# Substitutions in a nanobody against a HesA/MoeB/ThiF family protein

The starting design is a 122-residue nanobody with no reliable placement on its target, a HesA/MoeB/ThiF family protein from the Terrabacteria group. All structures and outcomes here are computed predictions, untested by experiment.

Target sequence: MLAERYQRNLGTITLEENRRLKDFRVCVIGCGGLGGYVIEELARLGIGHIIAVDGDAFQPSNLNRQLFSTEALIGKSKASAACERVHQINSEVEIQARDCFLTEENIESIITDDCHAVVDALDNISARRLLESYCGKKCLPLIHGAIAGWHGQVGVIMPGDKLFDQLYPKDAEKGVEQETGNPSFTPAVIASMEVAETLKVLLAKPGILRNKLLTIDLLEQEYDIIEL

Starting nanobody: QVQLQESGGGLVQPGGSLRLSCAASGFRVIFFRMSWVRQAPGEGREWVSDIYGLESVIYYADSVKGRFTIARDNVKNTLYLLMDSLKSDDTAVYYCARRLLAGKLDEENVYWGQGTQVTVSS

Computed backbone of the complex, before any changes:
């Protein structure tokens, strides 16, 4: 008998699939705009093990969009707040907070051999490239999401794929363009799509966004898939 | 369906400035590699600058670094090139181009505008 808390998952996934969720371990890199929603939704689905990674503390500029941010939590660790939030949502989920920035030196201790998938909830190119390289080496799926203002993108990087090498060649300059903003809604939409892709990967569902980017323009309501 | 329309070219004195625009339709500029490329009389095409990705990655050719600024307005779906400190060797037809994110300018899938003439008279 499936616990009542998970019964509304049935129909989207099967009973057998739901029972498997407790055995998965997902590492979420970033606990901010994207990461907060990813962690929240994985916990509500019943993913058994979450590793939440972020070296930042909440600042006032996060309050407009970061799900775990509150006025009382300004100055507190984002990763620790994620851990506390998950404990309040679902006591069956084991979550480990890693209050650090991902580096070449610590990545192996954070993304351990028993991980089943990694979610990119980052906002910088160098960390994304590090993740892609490591996940390729360790044969781990990497779920990518990114946002800018009204726009977002989602894709799945399976072992052997080179998405970030295609998107962000070395020697790139960081440009200054008119600010697009980071509103409350775009990270929520993109993070939810990352969770859906994560679930498809973990359960071996067809139709993952491999070698593709789902592109989203929320202002014009335009949705496209770009083949890579 | 994919269309690129350059504008803003003209005649300018050395040391002057111009702002080129490239209005795009049929796609969103933020998801592609957008390029400015120029062609001087009797010469091949010379790449000038790129902008692409949600992170706004930018590259410049050495010949224009510090003088030219590429930008885009993702809401208006428009690419810009602000050209300062113009020299006579900047005289060319300036094209905008849409490339796949990792694509080269000589690939079949590149879309080109019709170009806008910039003339720096000395």
């Amino acid at each position: 008998m499936l616990a009542e808390r998970y019964q509304r998952n049935l129909g989207t996934i099967t009973l057998e699939e739901n029972r498997r969720l407790k055995d998965f371990r997902v590492c979420v890199i970033g606990c901010g705009g994207l990461g907060g929603y990813v962690i929240e939704e994985l916990a509500r689905l019943g993913i058994g093990h979450i590793i939440a990674v972020d070296g930042d503390a909440f600042q006032p500029s996060n309050l407009n969009r970061q799900l775990f941010s509150t006025e009382a939590l300004i100055g507190k660790s984002k990763a620790s707040a994620a851990c506390e939030r998950v404990h309040q949502i679902n006591s069956e989920v084991e979550i480990q907070a890693r209050d650090c920035f991902l580096t070449e030196e610590n990545i192996e201790s954070i993304i351990t051999d028993d991980c089943h998938a990694v979610v990119d909830a980052l906002d910088n190119i160098s960390a994304r490239r590090l993740l892609e390289s490591y996940c390729g080496k360790k044969c781990l799926p990497l779920i990518h999401g990114a946002i800018a203002g009204w726009h977002g993108q989602v894709g799945v990087i399976m072992p052997g794929d080179k998405l970030f090498d295609q998107l962000y060649p070395k020697d790139a300059e960081k440009g200054v363009e008119q600010e697009t903003g980071n509103p409350s809604f775009t990270p929520a939409v993109i993070a939810s799509m990352e969770v859906a892709e994560t679930l498809k990967v973990l359960l071996a569902k067809p139709g993952i966004l491999r070698n593709k980017l789902l592109t989203i323009d929320l202002l014009e309501q335009e949705y496209d898939i770009i083949e890579l | 369906q994919v269309q690129l329309q350059e504008s803003g070219g003209g005649l300018v004195q050395p040391g002057g400035s111009l702002r080129l625009s490239c209005a795009a339709s049929g796609f969103r500029v933020i998801f592609f590699r957008m390029s400015w490329v120029r062609q001087a009389p009797g010469e091949g095409r010379e790449w000038v600058s790129d902008i692409y990705g949600l992170e706004s990655v930018i590259y410049y050719a050495d010949s224009v670094k510090g003088r030219f600024t590429i930008a885009r307005d993702n809401v208006k779906n428009t690419l810009y090139l602000l050209m300062d400190s113009l020299k006579s060797d900047d005289t060319a037809v300036y094209y905008c181009a849409r490339r796949l994110l990792a694509g080269k300018l000589d690939e079949e899938n590149v879309y080109w505008g019709q170009g806008t003439q910039v003339t720096v008279s000395s």

Numbering runs sequentially along each chain and follows no antibody scheme. Every substitution is in the binder's variable loops, CDR1 to CDR3. Each round modifies the best design so far, the incumbent, and is judged against it.

## Round 1: aspartate in place of Gly103

What does an acidic side chain do at this CDR3 position? The design ranks better and becomes the incumbent. The nanobody now has a defined placement, yet Asp103 makes no consistent contact with the target. Replacing a flexible glycine may restrain the loop, though the contacts cannot confirm this.

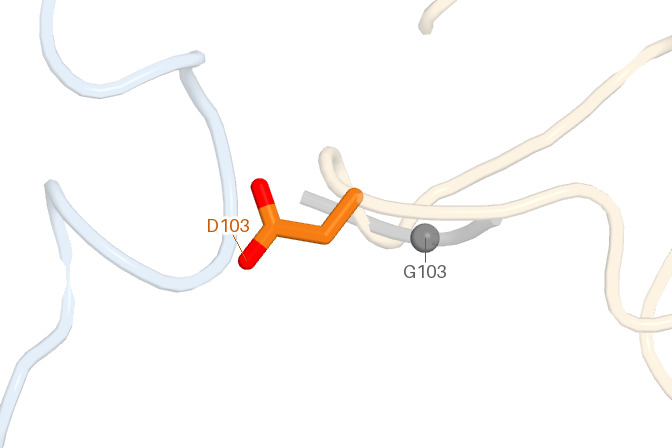
Aspartate (orange) in place of Gly103 (gray), with the old binder laid onto the new pose and no target residue (blue in close-ups) near enough to draw. The close-ups each come from a single predicted structure, whose polar contacts are dashed; the text counts only contacts that most of the models share.

## Round 2: threonine in place of Ile58

How does a smaller, polar residue fare in CDR2? It scores below the incumbent, so isoleucine stays. Ile58 only grazes target Gly175 and Val176, whereas Thr58 rests against Gly175 and forms a backbone hydrogen bond with target Glu173. Other contacts appear too, but binder Val75 leaves target Leu219, and binder Ala102 loses its backbone bond to target Gln166. These losses may outweigh the gains.

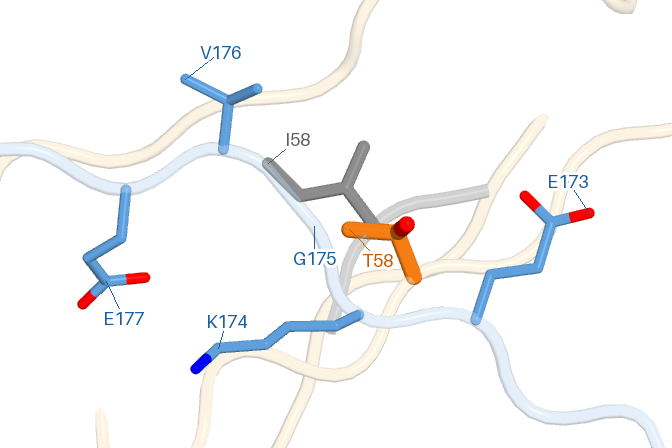
Threonine in place of Ile58, beside target Glu173 through Glu177.

## Round 3: tyrosine in place of Arg28 and Ser56, glutamine in place of Leu101

What happens when all three loops change together? The variant ranks far worse and is dropped. In the incumbent, Arg28 forms a salt bridge with target Asp217, Ser56 lies against target Glu177, and Leu101 brushes target Gln166. The variant cannot be placed reliably. The lost charge or crowding at position 56 could be responsible, but neither is tested alone.

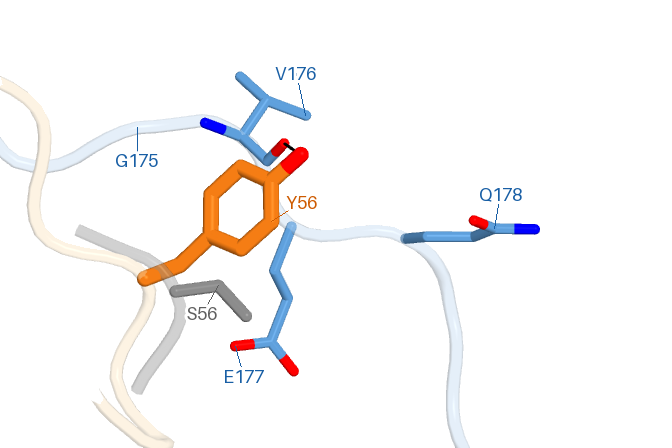
Tyrosine in place of Ser56, with target Gly175 through Gln178.

## Round 4: threonine in place of Leu100

Does it matter if this CDR3 residue becomes shorter and more polar? The design ranks worse, and leucine is kept. Leu100 only skims target Ile226 and Glu227, yet with threonine the nanobody's position becomes uncertain. Such light contact hardly explains the result, so leucine may also help shape the loop.

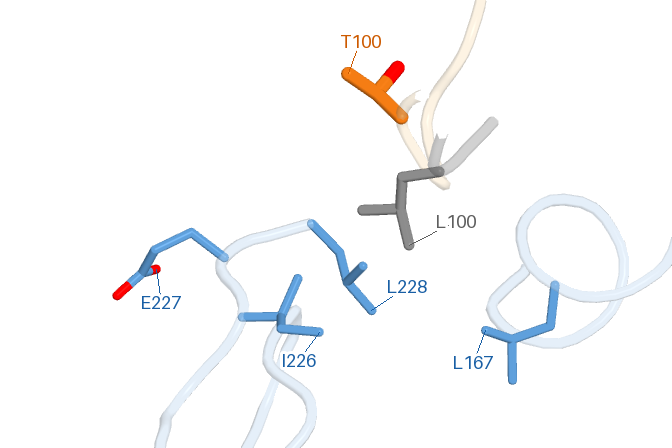
Threonine in place of Leu100, with target Leu167 and Ile226 through Leu228.

## Round 5: alanine in place of Phe32 and Leu100, phenylalanine in place of Tyr52

What comes of trimming three side chains? The result scores below the incumbent and is set aside. Phe52 keeps the tyrosine's contact with target Pro169 and also meets Tyr168. Neither alanine holds a contact, however, whereas Phe32 rests on target Ile226 and Leu100 grazes it. Uncovering that hydrophobic strand residue is a plausible cost.

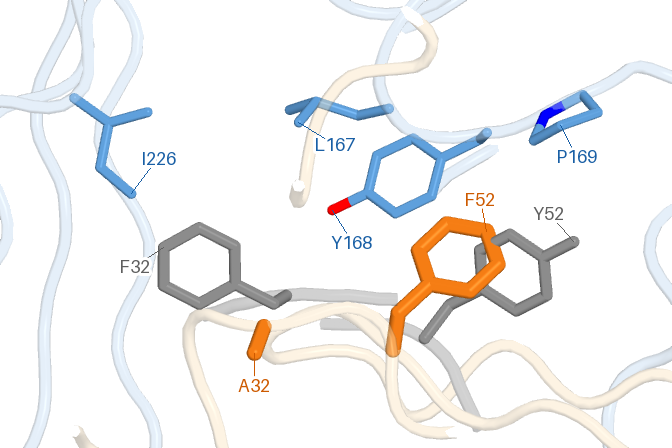
Phenylalanine in place of Tyr52 and alanine in place of Phe32, with target Leu167, Tyr168, Pro169 and Ile226.

## Round 6: lysine in place of Arg28, arginine in place of Leu101, aspartate in place of Lys104

How does a new arrangement of charges in CDR1 and CDR3 compare? It ranks better, and all three substitutions carry forward. Where Arg28 pairs with target Asp217, Lys28 forms salt bridges across the acidic cluster of Asp217, Glu220 and Glu222. Arg101 turns leucine's glancing contact with target Gln166 into packing and a hydrogen bond. Position 104 has no lasting contact before or after. The new polar interactions probably help, though the credit cannot be divided.

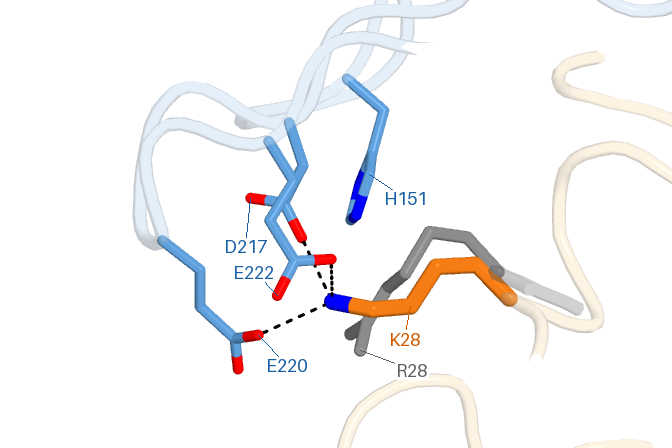
Lysine in place of Arg28, with target His151, Asp217, Glu220 and Glu222.

## Round 7: glycine in place of Ser56, proline in place of Glu107

What follows from a flexible residue in CDR2 and a rigid one in CDR3? The variant scores about level with the incumbent, which stays. Ser56 hydrogen-bonds to target Glu177 and the backbone of Gly175, while Gly56 merely brushes that loop. Neither residue at position 107 engages the target steadily. Binder Tyr59 loses a hydrogen bond to the backbone of target Pro169 as binder Arg101 gains one to that of target Leu228, so gains and losses may cancel.

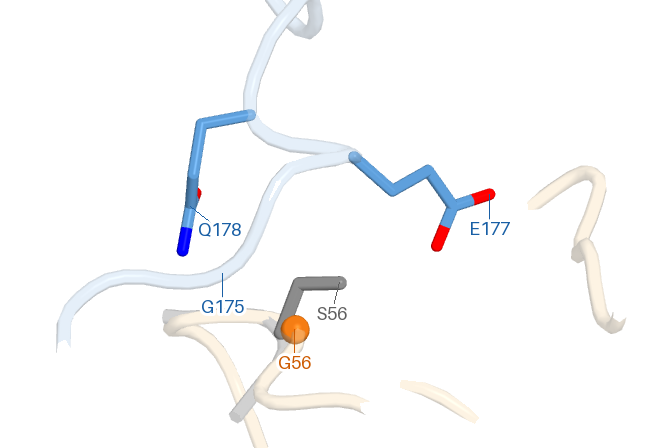
Glycine in place of Ser56, near target Gly175, Glu177 and Gln178.

## Round 8: asparagine in place of Phe31

How does a small amide compare with an aromatic ring in CDR1? It ranks worse, so phenylalanine remains. Phe31 lies across target His151 and Thr215, but Asn31 reaches only Thr215. The salt bridge from binder Lys28 to target Glu220 also disappears. This isolated substitution suggests that these target strands suit a broad, nonpolar side chain.

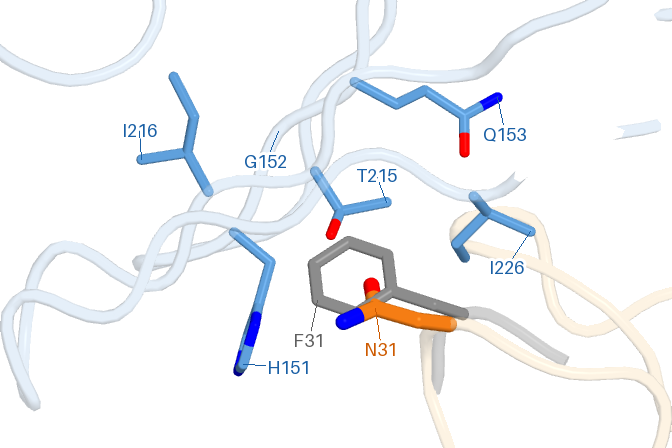
Asparagine in place of Phe31, with target residues including His151 and Thr215.

## Round 9: valine in place of Phe32 and Tyr59, arginine in place of Leu100

What is the effect of removing two rings and adding a charge? The design scores far below the incumbent and is discarded. Beforehand, Phe32 contacts target Ile226, and Tyr59 lies along target Pro169, Asp171 and Ala172. Leu100 by now nestles against target Leu167, Ile226 and Leu228. Afterward, no dependable placement emerges. Valine probably covers too little surface, and arginine may be ill suited to that hydrophobic patch.

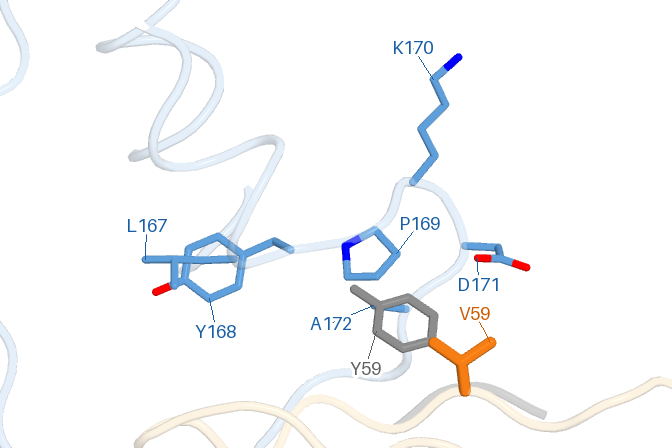
Valine in place of Tyr59, alongside target Leu167 through Ala172.

## Round 10: glycine in place of Ser56, tyrosine in place of Leu105

How does Gly56 fare with a different CDR3 partner? This pair ranks better and joins the incumbent. Serine's hydrogen bonds to target Gly175 and Glu177 give way to a backbone bond with target Val176, and binder Glu55 gains one there too. Tyr105, like the leucine, has no stable target contact. Glycine may let the backbones pair differently, but round 7 shows that it does not guarantee a gain.

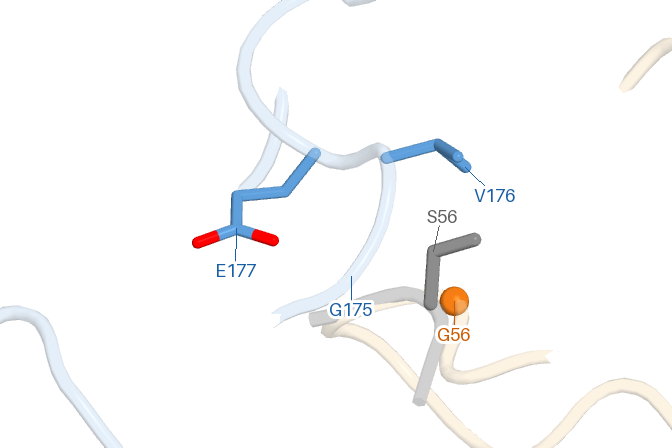
Glycine in place of Ser56, beside target Gly175, Val176 and Glu177.

## Round 11: proline in place of Arg33, threonine in place of Ile58

What happens when Thr58 returns alongside a CDR1 proline? The design scores far above the incumbent and replaces it. Position 33 has no steady partner on the target either way, and Thr58 touches target Val176 more lightly than isoleucine does, so local contacts do not explain the gain.

Farther away, binder Ala102 settles against target Leu167 and binder Asp103 against target Asp165 and Gln166, while some CDR2 packing is lost. Proline may reposition the loops. However, the incumbent has changed since Thr58 ranked worse alone, so neither substitution can claim the credit.

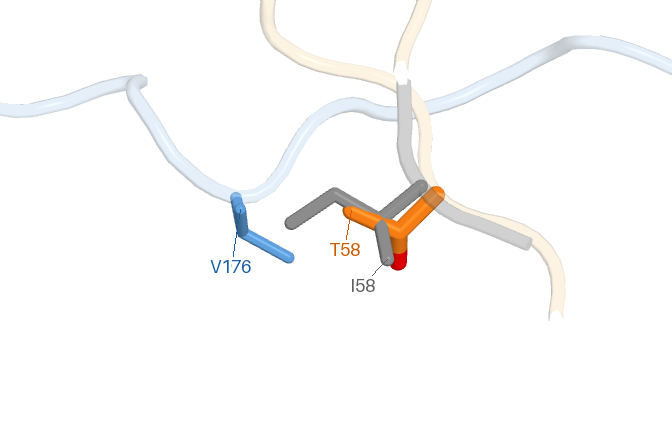
Threonine in place of Ile58, next to target Val176.

## Round 12: glycine in place of Phe31, isoleucine in place of Ala102

What does less bulk in CDR1 and more in CDR3 bring? The variant ranks far worse and is not kept. Phe31 covers target His151, Gly152 and Thr215. Ala102 fits against target Leu167 and Tyr168, with a backbone bond to Gln166. With both replaced, the nanobody has no clear position, perhaps because glycine leaves a gap, isoleucine crowds the backbone pairing, or both.

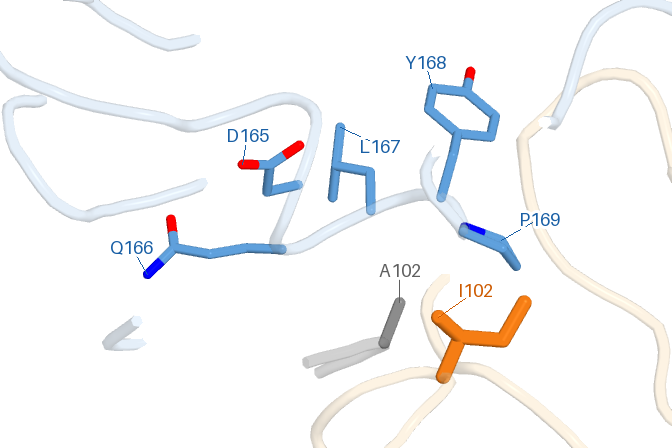
Isoleucine in place of Ala102, with the variant laid onto the earlier design's pose beside target Asp165 through Pro169.

## Round 13: aspartate in place of Gly53, phenylalanine in place of Leu100

How do larger residues fare at these CDR2 and CDR3 sites? They score far below the incumbent, which stands. Gly53 skims target Leu167 and Tyr168, whereas Asp53 presses on Tyr168. Phe100, like leucine, only grazes target Ile226 and Glu227. Binder Glu55 loses its backbone bond to target Glu177. A charge beside the target's aromatic ring may disturb CDR2, though phenylalanine could also contribute.

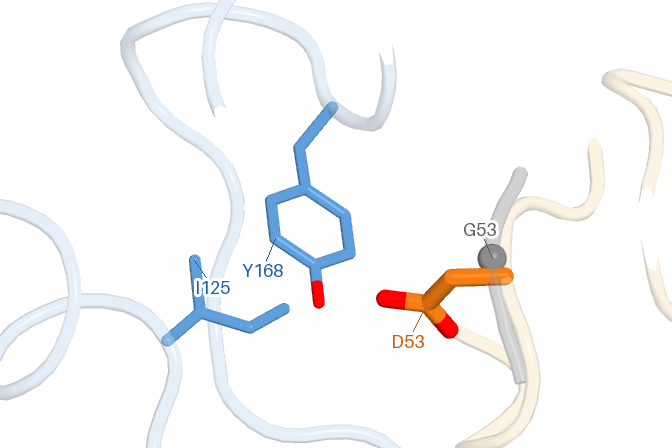
Aspartate in place of Gly53, with target Ile125 and Tyr168.

## Round 14: tyrosine in place of Phe31, isoleucine in place of Ala102

What if position 31 stays aromatic alongside Ile102? The design ranks far worse, leaving the incumbent unchanged. Phe31's packing on the target strands and Ala102's fit near target Gln166 give way to an uncertain placement. Isoleucine, shared with round 12, is a natural suspect, but tyrosine's added hydroxyl may also fit poorly.

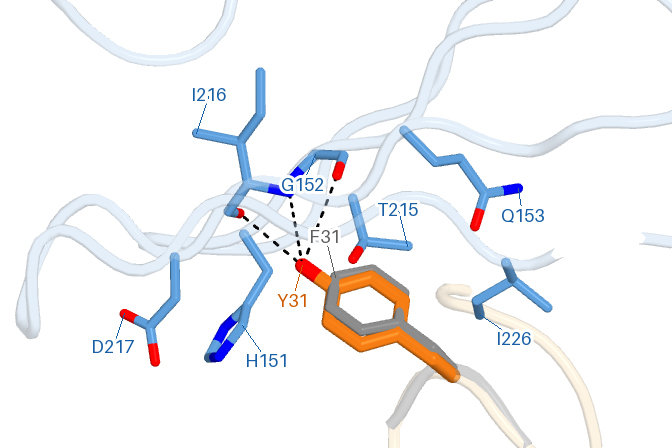
Tyrosine in place of Phe31, with target residues including His151, Gly152, Thr215 and Asp217.

## Round 15: glycine in place of Phe31, asparagine in place of Thr58

How does Gly31 fare when paired with a CDR2 substitution instead? The variant scores far below the incumbent and is dropped. Asn58 brushes target Val176 just as threonine does. Gly31 gives up the ring's contacts with target His151, Gly152 and Thr215 and only grazes Ile226, while binder Lys28 loses its packing against target Asp217. Together with round 8, this points to the missing ring as the likelier cause.

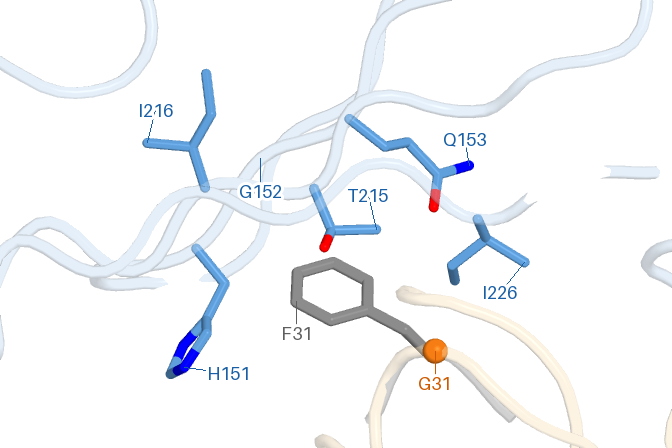
Glycine in place of Phe31, with target residues including His151, Gly152, Thr215 and Ile226.

## The final design and what the predictions favor

The round 11 design is the best overall, ranking far better than the start, with a confidently predicted interface. It carries Lys28, Pro33, Gly56, Thr58, Arg101, Asp103, Asp104 and Tyr105.

Final nanobody: QVQLQESGGGLVQPGGSLRLSCAASGFKVIFFPMSWVRQAPGEGREWVSDIYGLEGVTYYADSVKGRFTIARDNVKNTLYLLMDSLKSDDTAVYYCARRLRADDYDEENVYWGQGTQVTVSS

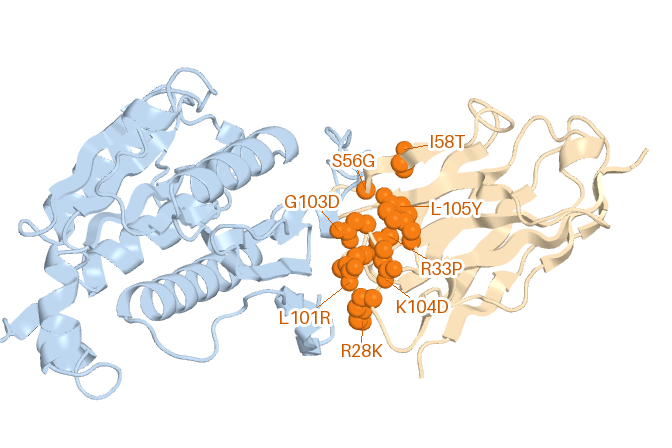
The final complex, with the target pale blue, the binder pale orange and side chains that differ from the start as orange spheres.

In CDR1, the predictions favor a positive charge at position 28, facing target Asp217 and Glu222, and phenylalanines at 31 and 32, covering the target strands around His151, Thr215 and Ile226.

In CDR2, they favor backbone pairing of Glu55 and Gly56 with target Val176, and aromatic rings at 52 and 59 against target Pro169. Salt bridges join binder Glu55 to target Arg128 and the binder's framework Arg72 to target Glu177, though no round varies either residue.

In CDR3, they favor leucine at 100, a long polar side chain at 101, a small residue at 102 and aspartate at 103, the last three lying along target Asp165 through Tyr168.

The predictions argue against replacing Phe31 or Leu100. On the weaker evidence of combined substitutions, they also disfavor removing the charge at 28, shrinking the aromatic residues at 32 and 59, or adding bulk at 53, 56 and 102.